# Side-chain replacements in a nanobody against a DUF3990 protein

Target, a DUF3990 domain-containing protein from an uncultured Fibrobacter species: MGERSLILYHGTDSKILTPDLTKCNAYRDFGRAFYLSYNKGLARNWAEKKNRTQAKVNGYGLVLNNVEDGCLKIKRFKADEKWAKFVYENRTKEGYVRPDYDIVIGPIADNTLQDWFNKLDEEGLSFSAIAPKIRYEKFKDNQFAFCSSRAIKLLKWVACQ

Starting nanobody: QVQLQESGGGLVQAGDSLRLSCTTSGSISSLYVMGWFRQAPGEEREFGASIYRSGYTVYADSVKGRFTISRDNAKNTVYLQMNSLKAEDTAVYYCAADDFDFVSPRSEYDYWGQGTQVTVSS

Co-folded model of the target and the binder:
Amino acid sequence: MGERSLILYHGTDSKILTPDLTKCNAYRDFGRAFYLSYNKGLARNWAEKKNRTQAKVNGYGLVLNNVEDGCLKIKRFKADEKWAKFVYENRTKEGYVRPDYDIVIGPIADNTLQDWFNKLDEEGLSFSAIAPKIRYEKFKDNQFAFCSSRAIKLLKWVACQ
Amino acid sequence: QVQLQESGGGLVQAGDSLRLSCTTSGSISSLYVMGWFRQAPGEEREFGASIYRSGYTVYADSVKGRFTISRDNAKNTVYLQMNSLKAEDTAVYYCAADDFDFVSPRSEYDYWGQGTQVTVSS
């Protein structure tokens, strides 16, 4: 294969040919971004949580050479204290300005994360202590947050199911 | 943990060639990418060249045509052949690697060597 490519999935309630960052929620794990996954099942889970009867999974092709050869600023997190702190800042700190990343990749935070953030604030827990607690255990796949217009331009819609 | 060890740095004259080597503590084939970054005094670290597991190579514009990255999987070693060296190539050269399968020249690689000094006198 002369060009390596992959498909990333986004689950929602509609067909999205051209993602629009202005319609994305600001208070997500990695901030305002278009969120994708390698795992179609995860994307369907996201779609069903949004609207079970209208759930759709959009697929987007991505040529890896465009990532590997490009000038995109890509931040990857492991499930550790730096990740937990970044999620905390994006989800809870009004006025927080995310570093100028084009793509952020890392673990998905569990829906119980707010309870752990409250305990961190009130009881002085460290981010290293809460990181294993807030990781979403059902799907350990990374999520891919496409944070900039130039990153989104690399996505080519291929299908909706 | 991946350990990276650079070698081959030194003092050379402008126009000379120099070959840097970087050995890994584990199998090189387990790494998605290996590359070279450099940092001149008072400057930010900058990308030089990288080689992906697929064999795909990427070069910074400042070194394209003069530098060649290659690897020897049997020796767990990556090389940087630097030809037509200029005074502006003077820097500490760092070997770096990442085992994550989605990176670019501007990614923060996970593993770094200690660096080797290259000094090019005019």

The site combined a helical stretch of the target (L64 to D69) with neighboring strands carrying L62, K73 to R76, I105 and F144. The nanobody's CDR1 and CDR2 met the acidic E68 and D69, while its CDR3 lay across hydrophobic and basic strand residues. Numbering is sequential along each chain and follows no antibody scheme. All structures and binding outcomes here were computed, and none was measured. Each trial modified the working design, the best so far, and was compared with it.

## Trial 1: V103K

V103, in CDR3, only grazed target V67, E68 and I74. When V103K was modeled, the complex was strongly destabilized, with no reliable pose. A long, charged side chain may have fitted poorly beside this partly hydrophobic surface. The replacement was discarded.

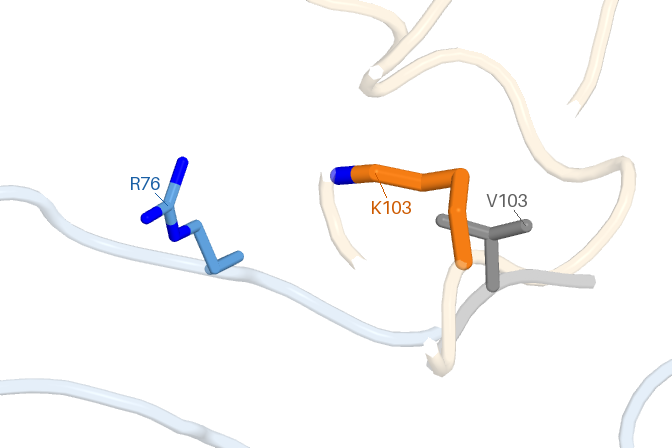
V103K overlaid on the earlier pose with target R76, showing the old side chain in gray, the new in orange and target residues in blue. Dashes in these pictures mark polar contacts in a single prediction; the description keeps to bonds found in a majority of the models.

## Trial 2: V58Y

V58, in CDR2, rested against target D69. V58Y was a probable large impairment and was not kept. The tyrosine hydrogen-bonded to target E68 and packed against E68 and D69, but binder Y56 lost its packing on E68. The added ring may have crowded its neighbor.

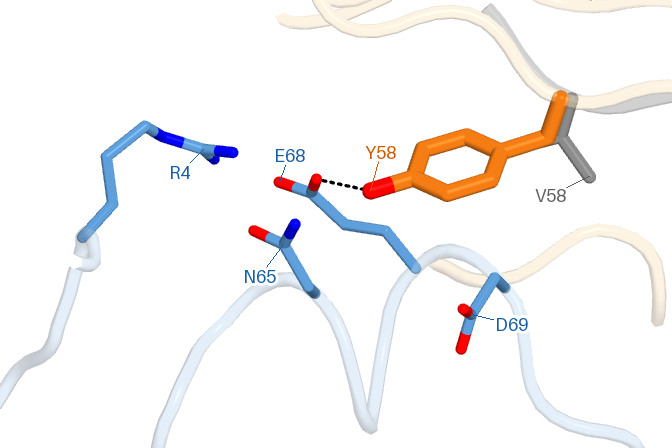
V58Y with target R4, N65, E68 and D69.

## Trial 3: Y56V

Y56, in CDR2, lay against target N65, E68 and D69. Y56V was predicted to come out far behind the working design and was dropped. No dependable pose emerged, perhaps because valine lacked the reach and polarity to engage those residues.

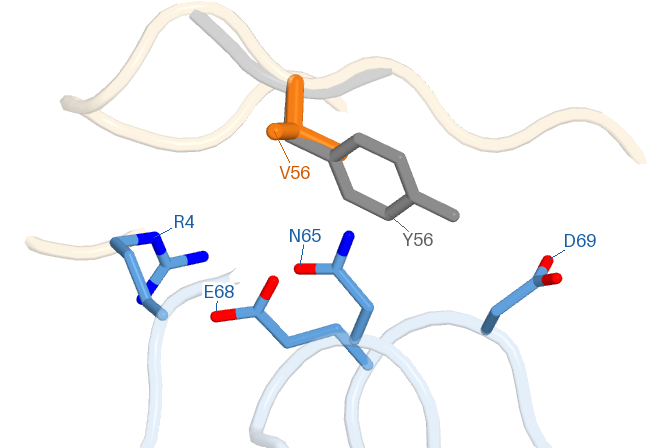
V56 from Y56V overlaid on the earlier pose, with target R4, N65, E68 and D69.

## Trial 4: D101W/Y111E

In CDR3, D101 brushed target Y38, and Y111 made no lasting contact. With D101W/Y111E installed, the nanobody was predicted to be a roughly equivalent binder, so the working design stood. W101 packed against target L6, L64 and F144, while E111 stayed unengaged. Binder D99 gained a salt bridge to target R76, but CDR2 lost hydrogen bonds to target R4 and E68. Gains and losses may have canceled.

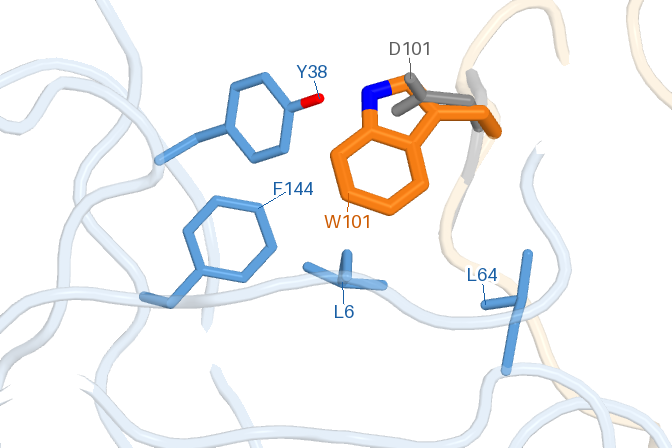
D101W with target L6, Y38, L64 and F144.

## Trial 5: Y32L/F100Q

Y32, in CDR1, hydrogen-bonded to target E68, and F100, in CDR3, packed against target R76 and I105. With Y32L/F100Q, predicted binding fell sharply, and the pair was rejected. The pose was uncertain. Loss of the tyrosine hydroxyl, the phenylalanine ring or both could have been responsible.

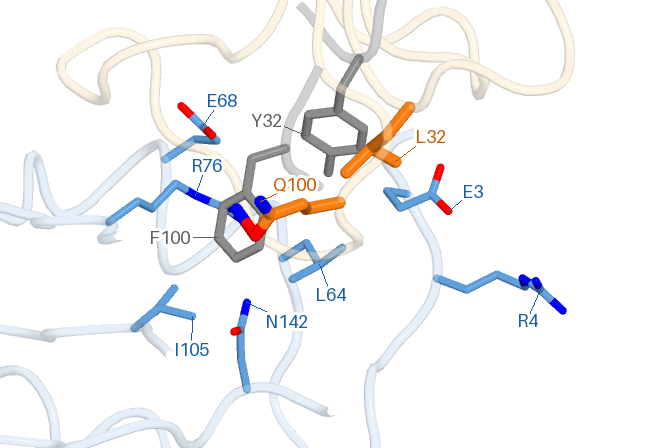
Y32L/F100Q with target residues including R4, E68, R76 and I105.

## Trial 6: F102G

F102, in CDR3, sat in a hydrophobic pocket formed by target L62, L64, V67, I74, I103, I105 and F144. Modeling F102G greatly destabilized the complex and left no credible pose. Glycine presumably left the pocket empty and loosened the loop. F102 was retained.

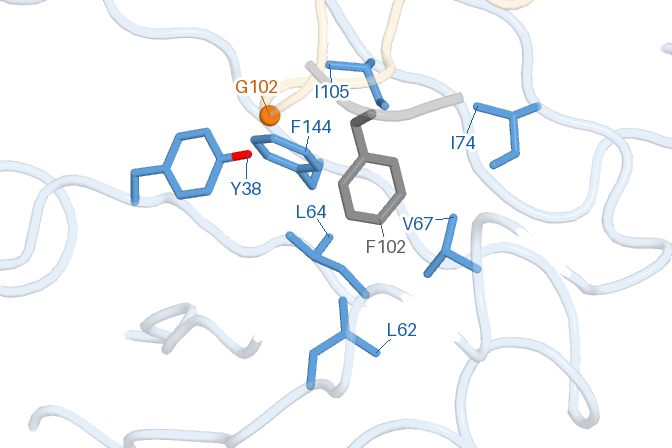
F102G overlaid on the earlier pose, with target L62, L64, V67, I74, I105 and F144.

## Trial 7: Y52F

Y52, in CDR2, packed against target E68 and hydrogen-bonded to its backbone. Y52F was a probable severe impairment and was set aside. The nanobody could not be placed with confidence. Only the hydroxyl had been removed, suggesting that it mattered, although trial 4 had lost the same hydrogen bond without a net penalty.

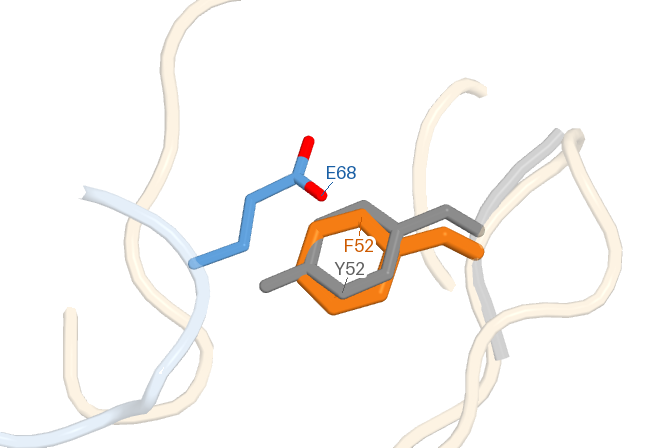
Y52F with target E68.

## Trial 8: D110F

D110, in CDR3, formed salt bridges with target R76 and K78. D110F was predicted to come out ahead and became the working design. F110 packed against the same residues, whose long side chains offer nonpolar surface as well as charge. Binder D99 now paired with target R76, F100 reached target F144, and E108 made a backbone hydrogen bond with target I74. Better seating of CDR3 probably outweighed the lost salt bridges and some lost packing elsewhere.

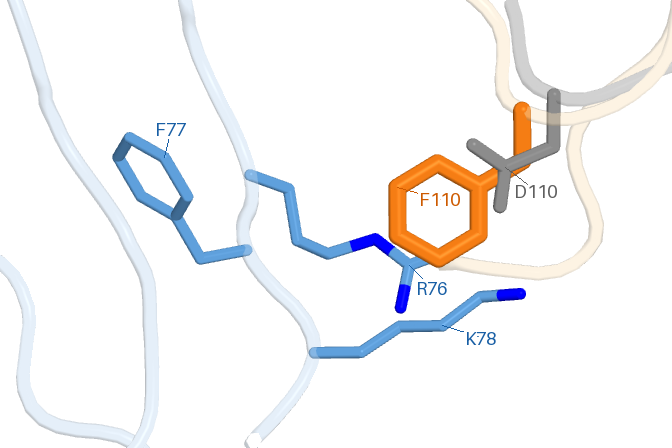
D110F with target R76, F77 and K78.

## Trial 9: F102G

In the design carrying F110, F102 still filled the pocket around target L62, V67 and F144. With F102G installed, the nanobody was predicted to be a far inferior binder, again without a trustworthy pose. The ring at 110 apparently could not compensate for an empty pocket, and the replacement was discarded.

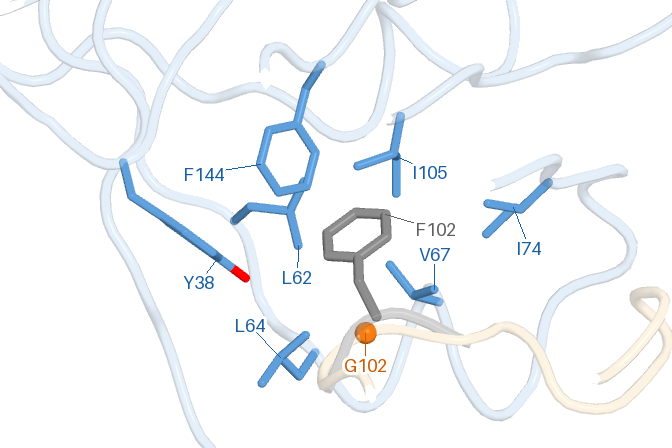
F102G in the F110 background, overlaid on the earlier pose, with target L62, V67, I105 and F144.

## Trial 10: Y52W

Y52 still lay against target E68 and bonded to its backbone. With Y52W, predicted binding dropped steeply, and tyrosine was kept. No convincing pose was found. Tryptophan is bulkier and, like phenylalanine, lacks the hydroxyl, so aromatic character alone seemed insufficient here.

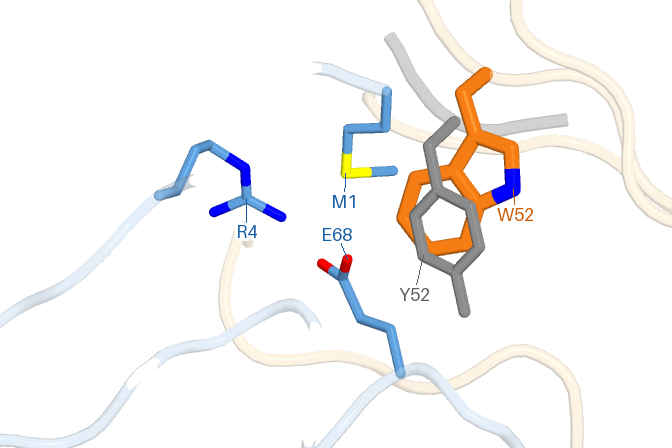
Y52W with target M1, R4 and E68.

## Trial 11: V58N/F102E

V58 now barely reached target E68 and D69, while F102 occupied the hydrophobic pocket. When V58N/F102E was modeled, the complex was heavily destabilized and its pose undetermined. Burying a carboxylate among nonpolar residues was the likelier cause, although V58N was not tested alone. Neither was adopted.

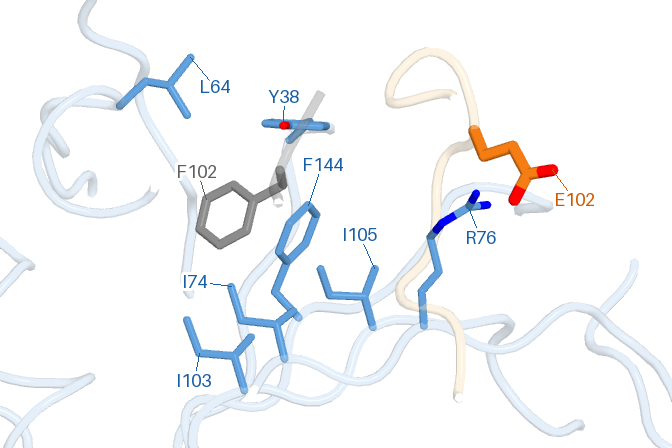
F102E overlaid on the earlier pose, with target L64, I74, I103, I105 and F144.

## Trial 12: Y32R/F110R

Y32 hydrogen-bonded to target R4 and E68, and F110 packed against target R76 and K78. Y32R/F110R was a probable major impairment, gave no reliable pose and was rejected. Each arginine would have approached positive target side chains, so repulsion at either position was plausible.

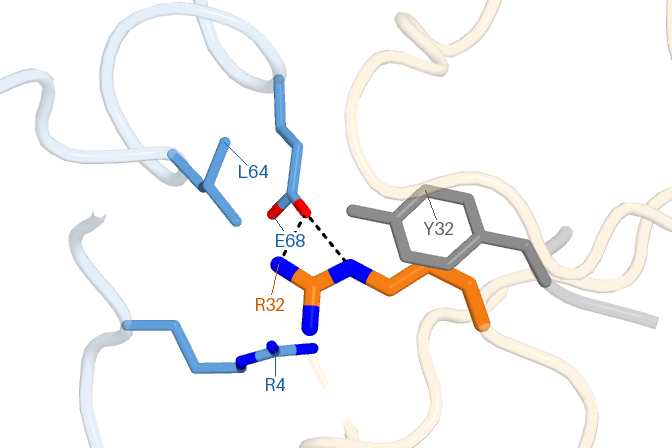
Y32R with target R4, L64 and E68.

## Trial 13: Y56K/F102L

Y56 packed against and hydrogen-bonded to target D69, and F102 filled the pocket. Y56K/F102L was predicted to finish ahead of the working design, and both replacements were carried forward. K56 formed salt bridges with target E68 and D69 and a hydrogen bond with N65. L102 packed against target L6, L62, V67, I105 and F144. Binder Y52 and R106 lost hydrogen bonds to the target backbone. Lysine plausibly complemented the acidic helix while leucine kept the pocket occupied, but their contributions were not separated.

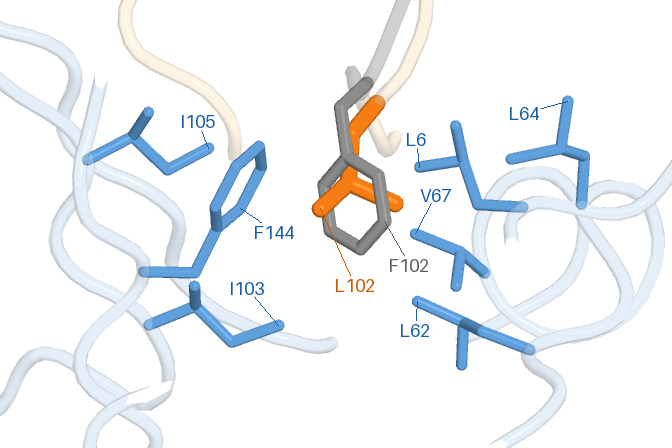
F102L with target residues including L6, L62, V67, I105 and F144.

## Trial 14: D101W/F110D

D101 lightly touched target L6 and L64, and F110 lay against target R76, F77 and K78. With D101W/F110D installed, the nanobody was predicted to be a much poorer binder, and the pair was dropped. D110 formed a salt bridge with target R76. W101 packed against target L6, L64 and F144, while binder L102 lost contact with L6 and L62. Reversing the gain from trial 8 probably contributed, and tryptophan may also have competed with L102.

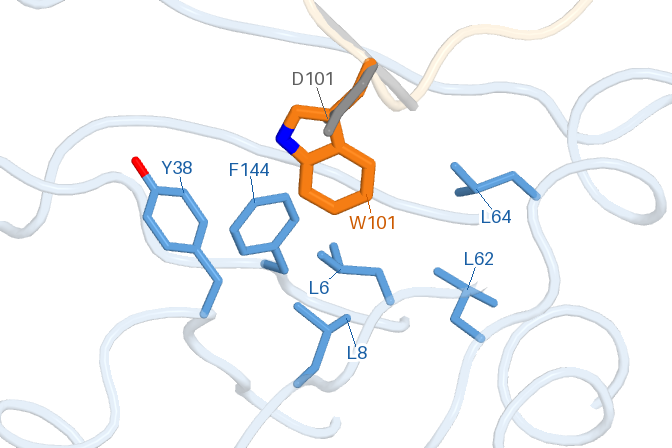
D101W with target residues including L6, L62, L64 and F144.

## Trial 15: F100K

F100 packed against target R76, I105 and F144. With F100K, predicted binding declined greatly, so it was not kept. The lysine made no stable contact, the pose shifted, and the bonds from binder Y32 to target R4 and binder D99 to target R76 disappeared. A positive charge probably suited neither the arginine nor the nonpolar surface beside it.

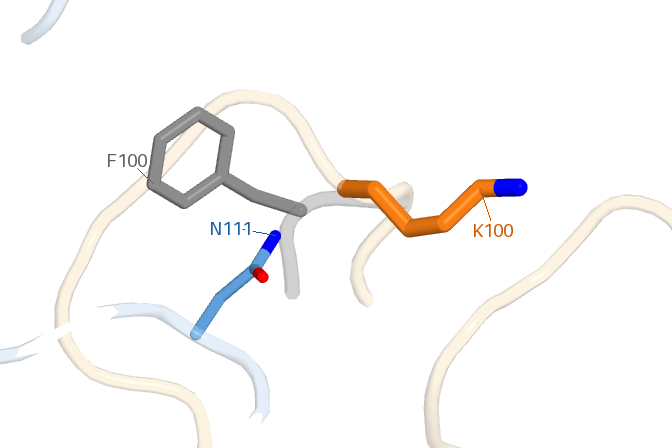
F100K with target N111, the old binder overlaid on the new pose.

## Trial 16: F100W

F100 again started against target R76, I105 and F144. When F100W was modeled, the complex was destabilized, though less than with lysine, and F100 stayed. Tryptophan kept those contacts and added target Y38 and N142, but binder L102 lost its contact with target L6. The larger ring may have disturbed the adjacent pocket packing.

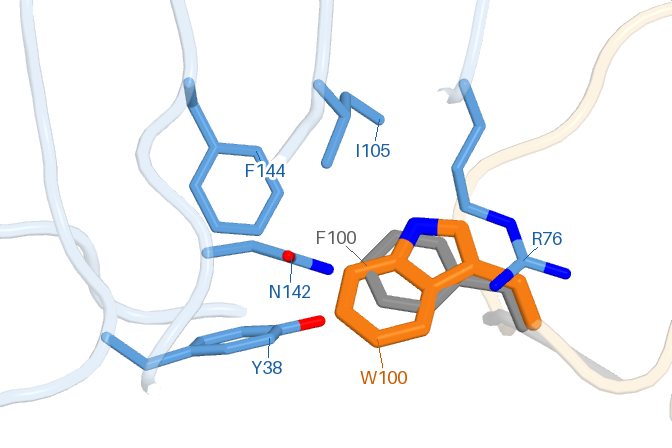
F100W with target Y38, R76, I105, N142 and F144.

## Trial 17: S54N

S54, in CDR2, was by now only marginally in contact with target R4. S54N was a probable improvement and entered the working design. N54 remained just as marginal to R4, so the contacts did not explain the gain.

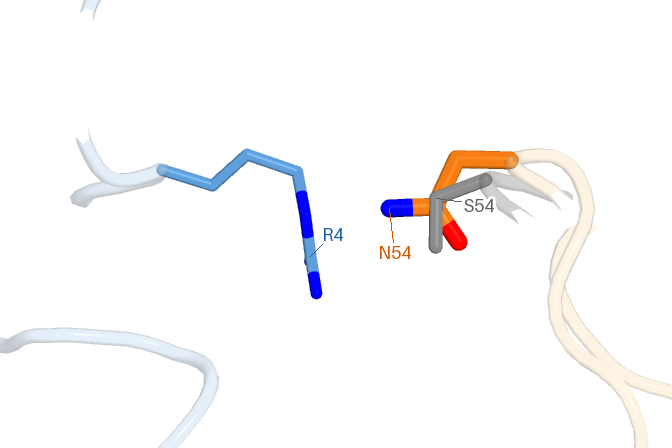
S54N with target R4.

## Trial 18: S107G

S107, in CDR3, skimmed target L72 and I74. S107G was predicted to fall far behind the working design and was discarded. No reliable pose was obtained. Such light contacts did not account for this, but glycine may have made the loop too flexible.

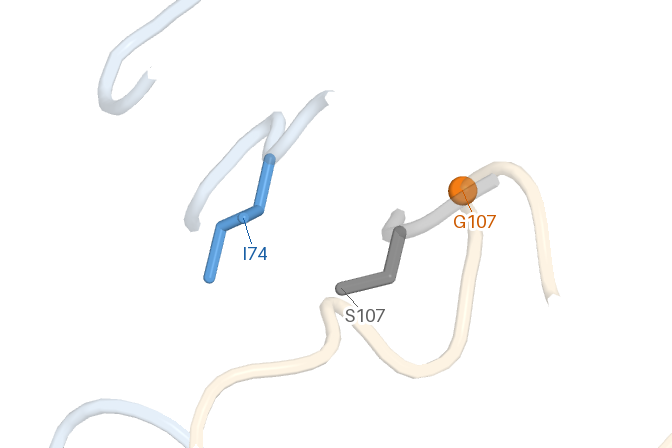
S107G with target I74.

## The resulting design

The best design carried S54N/Y56K/F102L/D110F. It was predicted to bind far better than the starting nanobody, with a confidently modeled interface.

Final nanobody: QVQLQESGGGLVQAGDSLRLSCTTSGSISSLYVMGWFRQAPGEEREFGASIYRNGKTVYADSVKGRFTISRDNAKNTVYLQMNSLKAEDTAVYYCAADDFDLVSPRSEYFYWGQGTQVTVSS

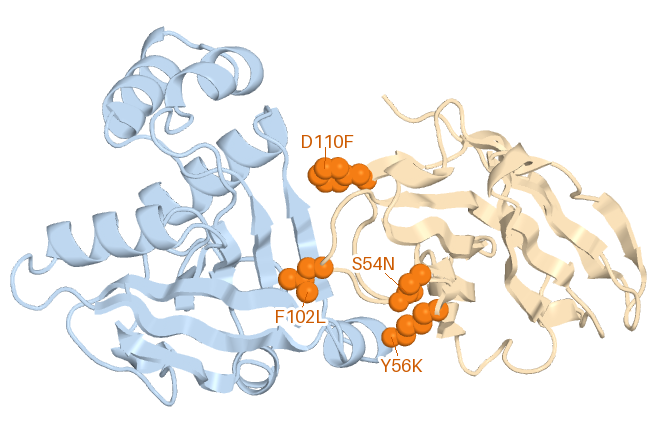
The final complex, with the target in pale blue, the binder in pale orange and side chains differing from the start as orange spheres.

## What the predictions favored

The predictions favored a hydrophobic center on CDR3. Binder position 102 needed a nonpolar side chain, leucine or phenylalanine, in the pocket around target L62, V67, I105 and F144. Phenylalanine suited position 100 better than tryptophan or lysine. Along the basic strand, phenylalanine at 110 was preferred to aspartate against target R76 and K78, while binder D98 and D99 paired with R76 and binder E108 with target K75.

At the acidic helix, the favored arrangement kept tyrosines at binder positions 32 and 52 beside target E68. It placed a long, polar side chain at 56, where lysine, introduced together with L102, bridged target E68 and D69. Asparagine was preferred to serine at 54, for no evident structural reason.

The predictions argued against glycine at binder positions 102 or 107, charge in the pocket, lysine at 100 or 103, valine at 56, and extra bulk at 52, 58 or 100. Added contacts did not guarantee better predicted binding, and lightly contacting residues such as binder V103 and S107 were not necessarily free to change.